# Designing a minibinder for an HU family DNA-binding protein

The target is an HU family DNA-binding protein from Saccharicrinis aurantiacus.

Target sequence: MIEYIITALEDPRNRPNKKYYARPAYKATRTLNDAEQHITKASSLTKAETRGVVISLVDYIKQALLDGENVKIDGLGTFFLRTQSEGKNTEKEVSFRDFKNTTIGFKTDAELRKDVARGAQFRKKPKNK

Starting binder: SSPERYFRRLIAQILELGLEGLFFLMKRSDDPRPLIELAASVISAYAQYNPPRAREMAERLARFIREN

Predicted starting complex, target first:
């Protein structure tokens, strides 16, 4: 169940009128420590072994991205590098120095995205009086 | 077709990719013994998902131990 709050924003085209929007009010951020009990039930690994596997997976993803490879986990998503280059007038002017703003991208798997969208349920966050 | 089947499929991939990460770390480690123990546990857990692939991983681990 996802709680939401209502916020008012002025419409710059029609000023005395406000529009009201629902915004999710997220409760907390869960961590790997919270997930370890769930994962341990699904595998024969201990909590410590589960943590070790996750750390190793993250290192594998980093190394794969640095090797110019994407990492896809079916049911979760795909990790990839995102980067930009400046345009040049000729092919001869292009060099590795033109790459800028290299970051890690993540694209969610369609199955996960559909499951979350289908299962999402919302309720208004209780007000304090 | 169940949420359990979806989750098991995801866990199997995490175990396999995590194991690939462990092999990489073992090659870079000054003392790979704790990583070898973890890899053995992961292979054993992974065997419930894909026994032939788990056997391949076990053979790969044995080769690493002989060579290091």
């Amino acid at each position: 169940m996802i709680e939401y709050i209502i916020t008012a924003l002025e419409d710059p085209r029609n000023r005395p009128n406000k529009k009201y929007y629902a915004r999710p009010a997220y409760k907390a951020t869960r961590t790997l420590n919270d997930a370890e009990q769930h994962i341990t039930k699904a595998s024969s690994l201990t909590k410590a072994e589960t943590r070790g596997v996750v750390i190793s997976l993250v290192d594998y993803i980093k190394q794969a991205l640095l090797d110019g490879e994407n990492v896809k986990i079916d049911g979760l998503g795909t990790f990839f590098l995102r980067t930009q280059s400046e345009g040049k007038n000729t092919e001869k002017e292009v060099s590795f120095r033109d790459f800028k703003n290299t970051t890690i991208g993540f694209k969610t798997d369609a199955e996960l995205r559909k499951d979350v969208a289908r299962g999402a349920q919302f309720r208004k966050k209780p007000k304090n009086k | 077709s169940s949420p359990e089947r979806y989750f098991r499929r995801l866990i199997a991939q995490i175990l396999e990719l995590g194991l690939e990460g462990l092999f990489f770390l073992m090659k870079r480690s000054d003392d790979p013994r704790p990583l070898i123990e973890l890899a053995a546990s992961v292979i054993s857990a992974y065997a419930q998902y894909n026994p032939p692939r788990a056997r391949e991983m076990a053979e790969r681990l044995a080769r690493f131990i002989r060579e290091n």

Nothing here has been assayed: the structures and all effects on binding are a model's predictions.

## The middle of helix 1 and the face of helix 2

What happens when the starting binder, the first incumbent, takes p.Leu17Glu and p.Leu25His in helix 1?

Result: Predicted binding is much weaker, and the mutant cannot be placed reliably. Binder Leu17 normally rests against target Leu57, Tyr60 and Ile73, and Leu25 against target Ser56 and Asp59. Burying a carboxylate among hydrophobic side chains is probably costly, although the histidine may share the blame.

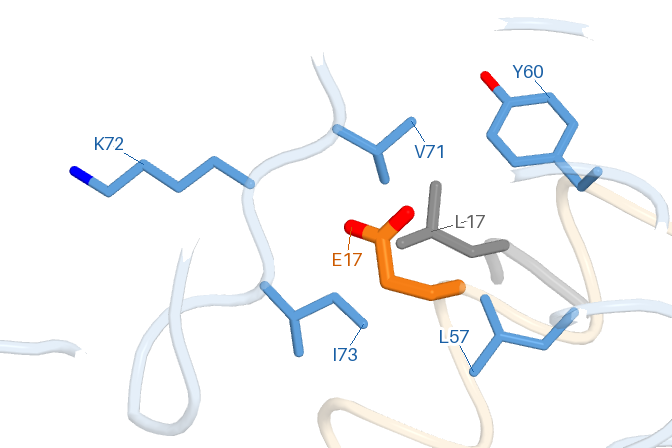
Binder p.Leu17Glu near target Leu57, Tyr60 and Ile73, with the old side chain gray, the new one orange and target residues blue. The close-ups each come from a single predicted structure, whose polar contacts are dashed; the discussion ignores those that don't recur across predictions.

How does the binder respond to p.Ser41Arg in helix 2 and p.Glu59Arg in helix 3?

Result: Predicted binding is essentially unchanged. Binder Ser41 hydrogen-bonds to target Glu49, whereas arginine lies against that glutamate and forms a salt bridge. Binder position 59 stays clear of the target either way. Trading one polar interaction for another seems to gain little here.

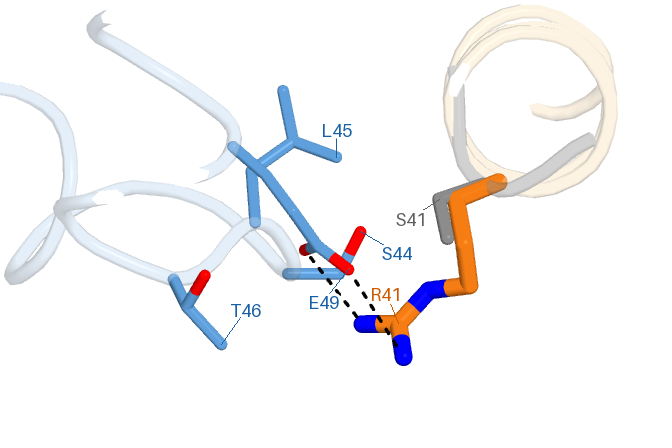
Binder p.Ser41Arg beside target Ser44, Leu45 and Glu49.

What if p.Ser41Arg comes with p.Arg5Pro, p.Leu25Met and p.Gln48Arg?

Result: Again, predicted binding holds level. Binder Arg41 bridges to target Glu49, touches Leu45 and hydrogen-bonds to the Ser44 backbone, while binder Arg48 also bonds to Ser44. However, Met25 keeps only target Ser56, and binder Arg9 loses its salt bridge to target Glu111. Pro5 stays off the interface. The gains and losses may cancel.

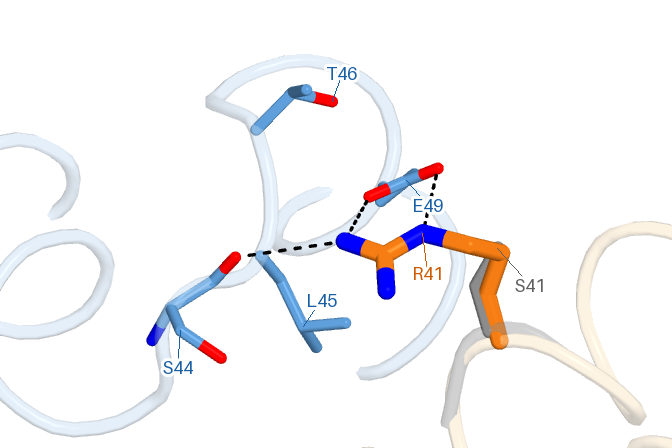
Binder p.Ser41Arg with target Ser44, Leu45, Thr46 and Glu49.

And if p.Ser41Arg is paired with p.Phe24Ser in helix 1?

Result: Predicted binding is stronger, and this mutant becomes the incumbent. Binder Arg41 again engages target Glu49 and the Ser44 backbone. Ser24 gives up the phenylalanine's contact with target Gln63 and only grazes Asp59. The earlier Arg41 mutants gained nothing, which hints that removing the ring helps, but neither substitution is tested alone.

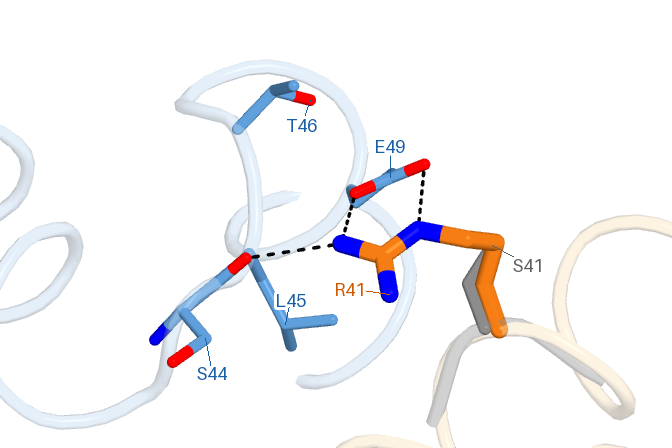
Binder p.Ser41Arg next to target Ser44 and Glu49.

## Along helix 1 and its neighbors

What do p.Tyr6Phe, p.Ile14Leu, p.Leu17Phe and p.Leu38Val do together?

Result: They leave predicted binding much weaker, with no dependable binding position. Binder Ile14 and Leu17 both meet target Leu57, Leu38 covers target Glu49 and Gly52, and Tyr6 hydrogen-bonds to the backbone of target Gly75. Every replacement is hydrophobic, so altered shape or the missing tyrosine hydroxyl may be responsible.

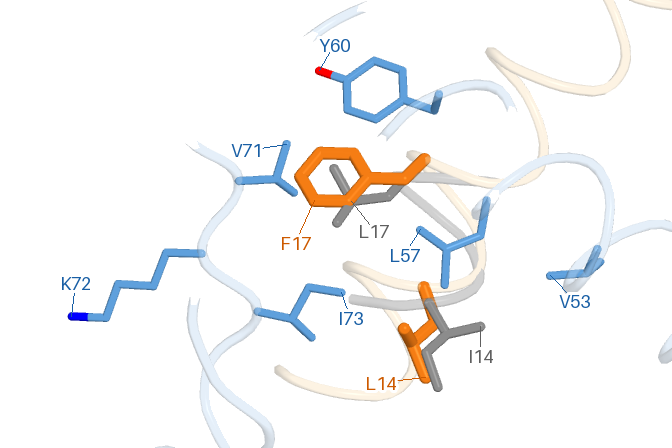
Binder p.Leu17Phe and p.Ile14Leu near target Val53, Leu57, Tyr60 and Ile73.

How do two lysines, p.Tyr6Lys and p.Arg41Lys, compare with the incumbent?

Result: There is no appreciable change in predicted binding. Binder Lys6 trades the tyrosine's contacts with target Gly75 and Glu111 for a salt bridge to Glu111. Lys41 still pairs with target Glu49 but drops the Ser44 backbone bond. Both positions face acidic residues, which plausibly explains why lysine is tolerated.

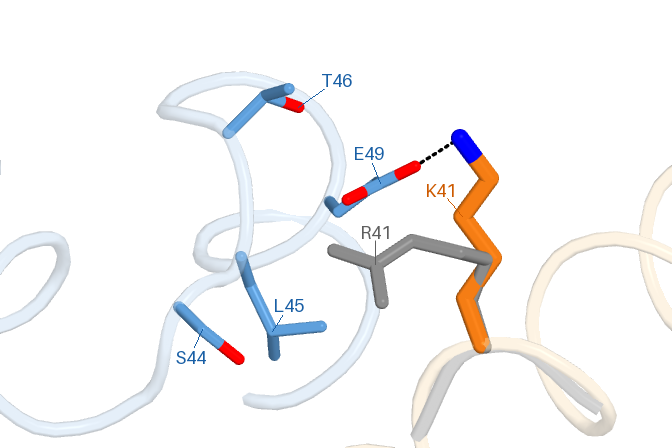
Binder p.Arg41Lys beside target Ser44 and Glu49.

What follows from p.Leu10Phe, p.Leu17Ala, p.Gly18Pro and p.Arg41Leu?

Result: Predicted binding is far weaker, and the model settles on no trustworthy complex. Alanine removes most of the side chain that meets target Leu57, Tyr60 and Ile73, and proline may distort helix 1. Leucine cannot form the salt bridge to target Glu49, while phenylalanine adds bulk beside target Gly75. Any of these could matter.

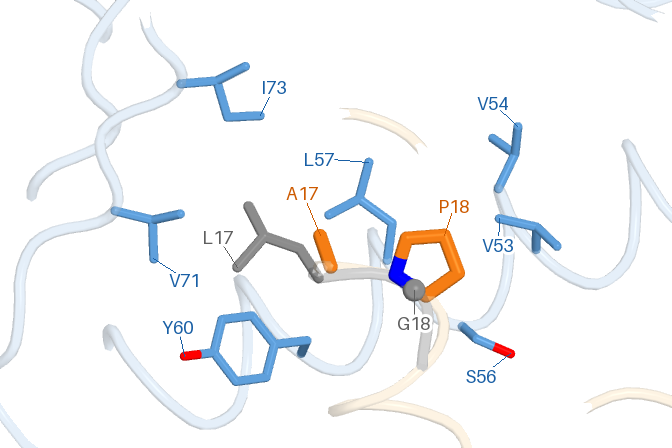
Binder p.Leu17Ala and p.Gly18Pro, laid onto the earlier design's pose, near target Val53, Leu57 and Tyr60.

How does a mutant with p.Leu15Phe, p.Leu17Met, p.Arg28Lys and p.Val42Phe fare?

Result: Much weaker binding is predicted, and its placement is uncertain. Binder Val42 sits against target Val53, which Leu15 also brushes, so two new rings could crowd that spot. Met17 reshapes the contact with target Leu57, while Lys28 at least keeps the charge facing target Asp59. The effects cannot be separated.

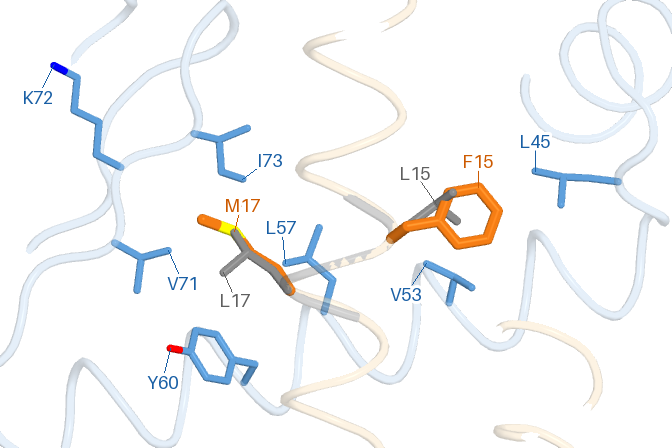
Binder p.Leu17Met and p.Leu15Phe with target Leu45, Val53, Leu57 and Tyr60.

## The N-terminal part of helix 1

What is the effect of p.Leu10Arg with p.Arg28Tyr?

Result: Predicted binding becomes much weaker, with no credible docking. In the incumbent, binder Leu10 lies against target Gly75 and Leu76, where a long, charged side chain may not fit. Tyrosine also cannot reproduce the salt bridge from binder Arg28 to target Asp59.

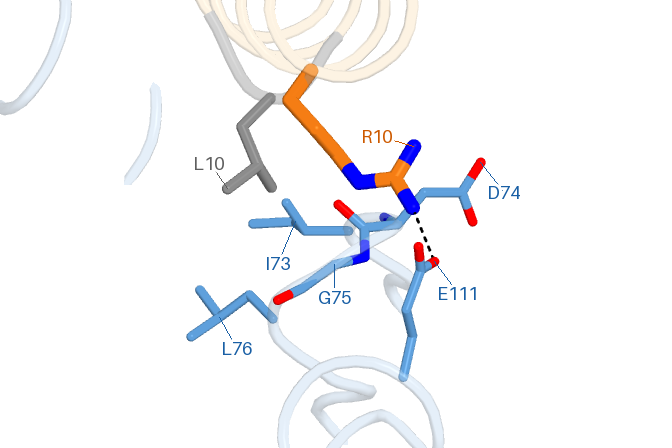
Binder p.Leu10Arg near target Asp74, Gly75, Leu76 and Glu111.

What about p.Leu10Phe with p.Leu15Pro?

Result: This mutant's predicted binding is also far weaker, and its orientation is unresolved. Phenylalanine may be too large for the space beside target Gly75 and Leu76. Binder Leu15 only brushes target Leu45 and Val53, but proline lacks the backbone NH that a helix needs, so it could do harm indirectly.

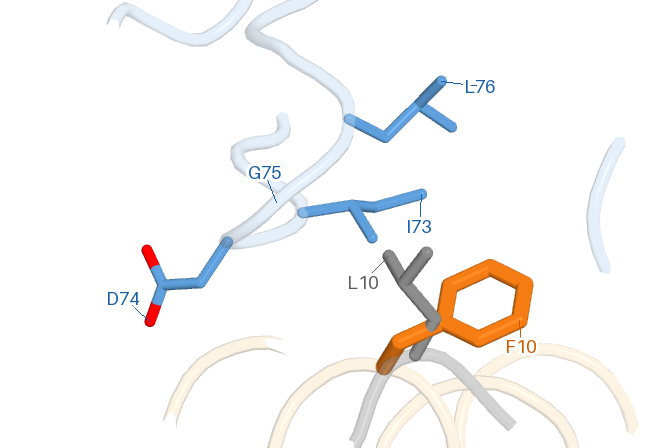
Binder p.Leu10Phe, laid onto the earlier design's pose, beside target Gly75 and Leu76.

How do p.Leu10Asn and p.Gln48Tyr affect the binder?

Result: Much weaker predicted binding follows, again without a reliable complex. Asparagine is close to leucine in size, so the trouble beside target Gly75 and Leu76 may be polarity. Alternatively, tyrosine may fit poorly where binder Gln48 skims target Ala42, Ser43 and Ser44.

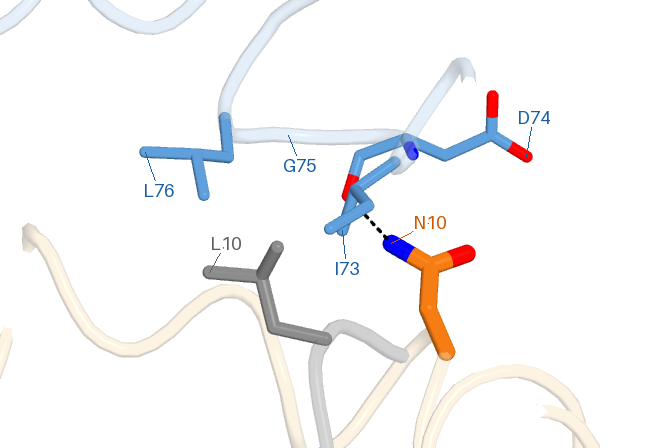
Binder p.Leu10Asn with target Ile73, Asp74, Gly75 and Leu76.

What happens with p.Phe7Tyr and p.Leu22Arg?

Result: Predicted binding is sharply weaker, and the model cannot position the mutant with confidence. Binder Phe7 normally leans on target His38 and Ala42, and Leu22 on target Ser56. Both substitutions add polar groups to previously nonpolar side chains, and these may lack partners when buried.

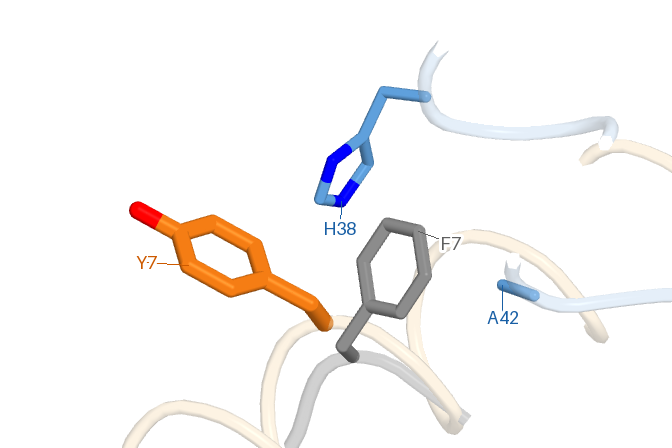
Binder p.Phe7Tyr near target His38 and Ala42.

## Across helices 1 and 2

What comes of p.Leu17Ile with p.Ser24Ala?

Result: Predicted binding is weaker. Binder Ile17 still reaches target Leu57, Tyr60 and Ile73, but neighboring Ile14 loses its contact with Leu57. Ala24 gives up the serine's faint touch on target Asp59. Isoleucine branches closer to the backbone than leucine and may disturb the local fit, though the alanine could contribute.

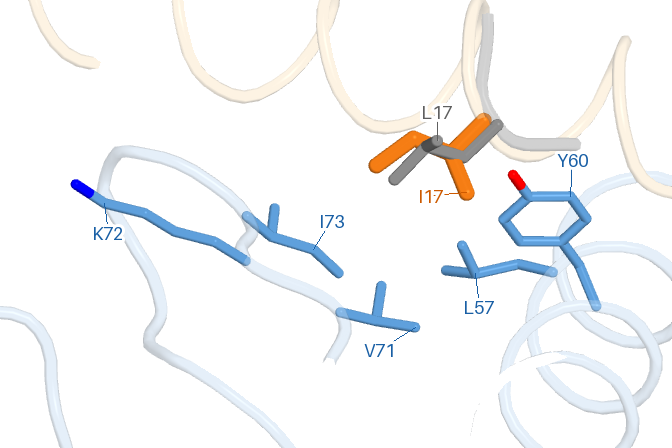
Binder p.Leu17Ile beside target Leu57, Tyr60 and Ile73.

How does the combination of p.Phe7Tyr, p.Arg28Lys, p.Ala45Ile and p.Tyr49His perform?

Result: The model predicts weaker binding. Binder Tyr7 loses the phenylalanine's hold on target His38 and Ala42, and His49 loses the tyrosine's bond to the Ala42 backbone. Binder Tyr6 and Val42 also slip from target Glu111 and Val53, respectively. These losses apparently outweigh Ile45 reaching target Ser44 as well as Leu45. Lys28 preserves the salt bridge to target Asp59.

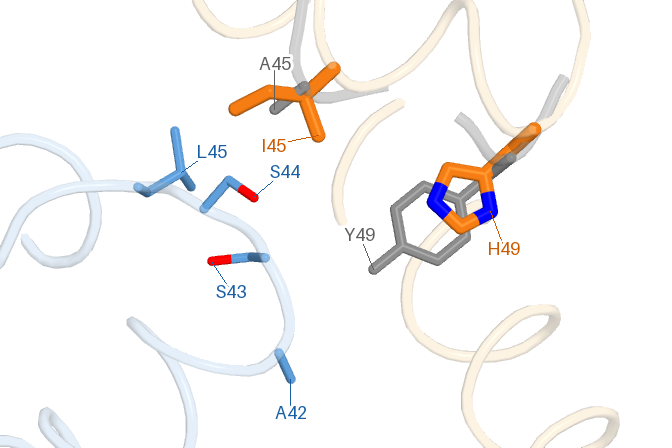
Binder p.Ala45Ile and p.Tyr49His with target Ala42, Ser43, Ser44 and Leu45.

What do p.Leu22Met in helix 1 and p.Ile36Val in helix 2 bring?

Result: Stronger binding is predicted, making this mutant the incumbent. Binder Met22 keeps target Ser56 and extends to Val53. Binder Leu15 now also settles on target Val53, and Arg28 touches target Gln63, although Phe7 loses target His38. Flexible, nonpolar methionine plausibly fills the space better. Val36 stays away from the target, but an indirect contribution remains possible.

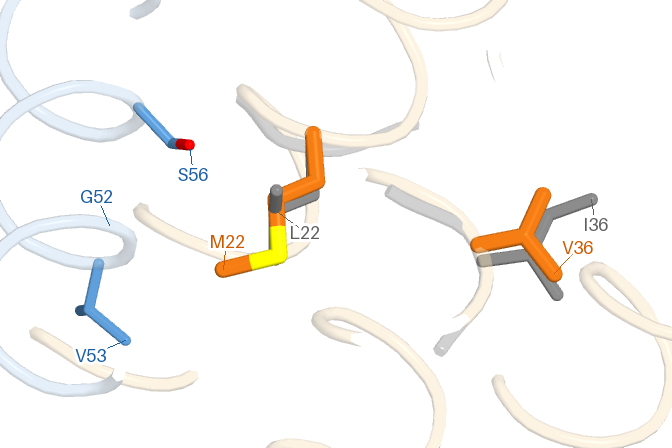
Binder p.Leu22Met and p.Ile36Val, shown with target Gly52, Val53 and Ser56.

## Helix 1 from end to end

What is the outcome of p.Arg9Val, p.Ile11Tyr, p.Gln13Phe and p.Leu25Arg?

Result: Predicted binding is much weaker. Binder Val9 loses the salt bridge to target Glu111. Phe13 keeps target Ile73 but loses Asp74, including the glutamine's backbone hydrogen bond. Tyr11 leaves target Ala42 and only grazes Ser43 and Leu45, while Arg28 leaves target Gln63. Arg25 adds a hydrogen bond to target Ser56, so the lost polar anchors are likelier causes.

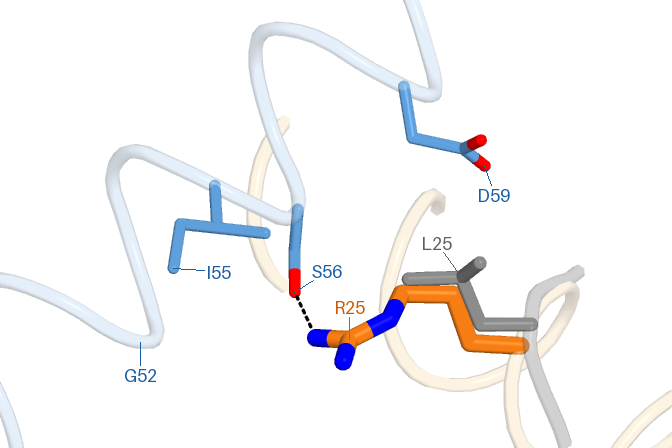
Binder p.Leu25Arg near target Ser56 and Asp59.

What if p.Leu25Arg instead accompanies p.Ser2His, p.Leu10Val and p.Ile11Phe?

Result: Predicted binding is stronger, and the mutant takes over as incumbent. Binder Arg25 again bonds to target Ser56 and lies along Asp59, this time with Arg9 and Gln13 intact. Val10 nestles against target Gly75, whereas Leu10 in the previous incumbent only skims nearby residues. Phe11 meets target Ser43 in place of Ala42. His2 makes no lasting contact, and Arg28 loses target Gln63. A snugger fit and the added bond may both help, but no substitution earns the credit alone.

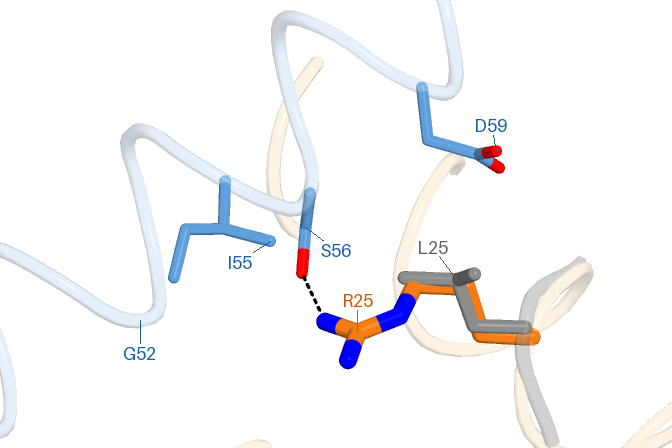
Binder p.Leu25Arg with target Gly52, Ile55, Ser56 and Asp59.

How does the binder take p.Val10Tyr, p.Gly18Tyr, p.Gly21Asn and p.Arg25His?

Result: Predicted binding is far weaker, and no convincing arrangement emerges. Binder Gly18 and Gly21 lie close to the target helix around Ser56, where added side chains could force the helices apart. Tyr10 puts a large ring beside target Gly75, and His25 may not reproduce the arginine's bond to Ser56.

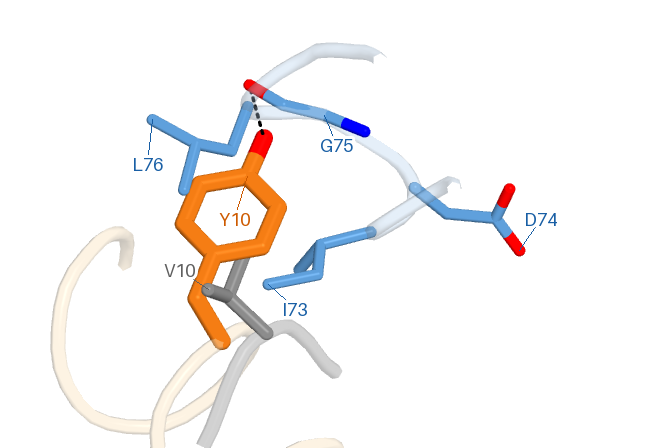
Binder p.Val10Tyr near target Ile73, Asp74, Gly75 and Leu76.

What changes with p.Phe11Leu and p.Ala45Val?

Result: Predicted binding stays about the same, and the incumbent is kept. Binder Leu11 only brushes target Ser43 and Leu45, where phenylalanine rests on Ser43. Val45 meets target Leu45 just as alanine does. These positions appear to allow modest changes in hydrophobic size.

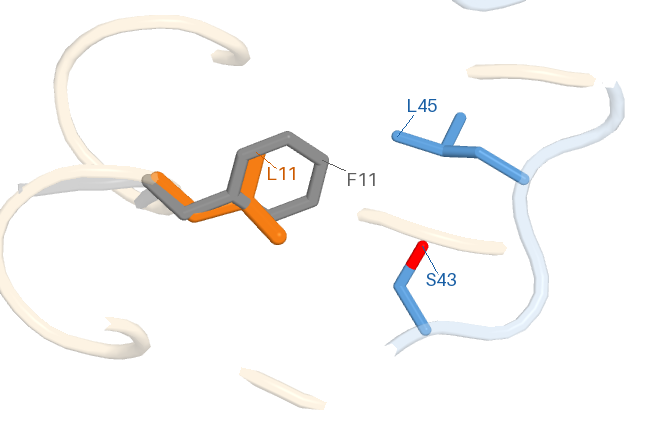
Binder p.Phe11Leu beside target Ser43 and Leu45.

## What the target wants from a binder

The best design carries p.Ser2His, p.Leu10Val, p.Ile11Phe, p.Leu22Met, p.Phe24Ser, p.Leu25Arg, p.Ile36Val and p.Ser41Arg. Its predicted binding is much stronger than that of the starting binder, and its interface is modelled with confidence.

Final binder: SHPERYFRRVFAQILELGLEGMFSRMKRSDDPRPLVELAARVISAYAQYNPPRAREMAERLARFIREN

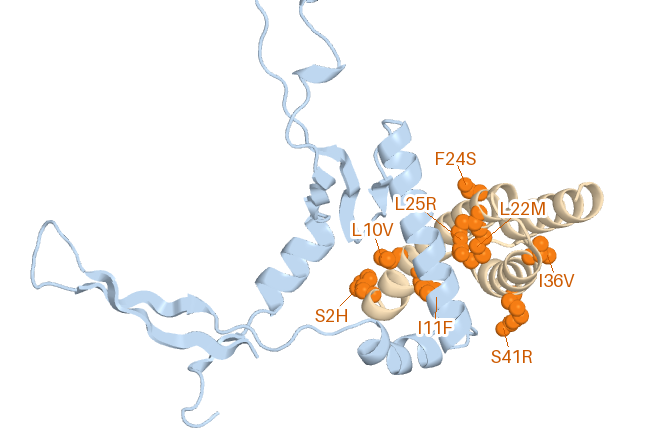
The final complex, with the target pale blue, the binder pale orange and side chains that differ from the start as orange spheres.

The predictions favor a closely fitted hydrophobic center. Binder Ile14 and Leu17 cover target Leu57, with Leu17 also meeting Tyr60 and Ile73; every mutant that replaces Leu17 has weaker predicted binding. Binder Leu15, Met22 and Val42 gather around target Val53. Position 10 appears to need a compact, nonpolar side chain, valine or leucine, beside target Gly75.

Around this center, the predictions favor complementary polar groups: binder Arg9 facing target Glu111, Arg28 facing Asp59, and arginine or lysine at 41 facing Glu49. Binder Tyr6 and Gln13 bond to the target backbone at Gly75 and Asp74, respectively, although lysine is tolerated at 6. Binder Arg25 adds a bond to target Ser56, and serine suffices at 24.

The predictions argue against prolines in the middle of helix 1, aromatic or polar residues at 10, tyrosine at 7, arginine at 22, and added bulk at Gly18 and Gly21. Because every mutant combines substitutions, these preferences are inferences from groups of changes.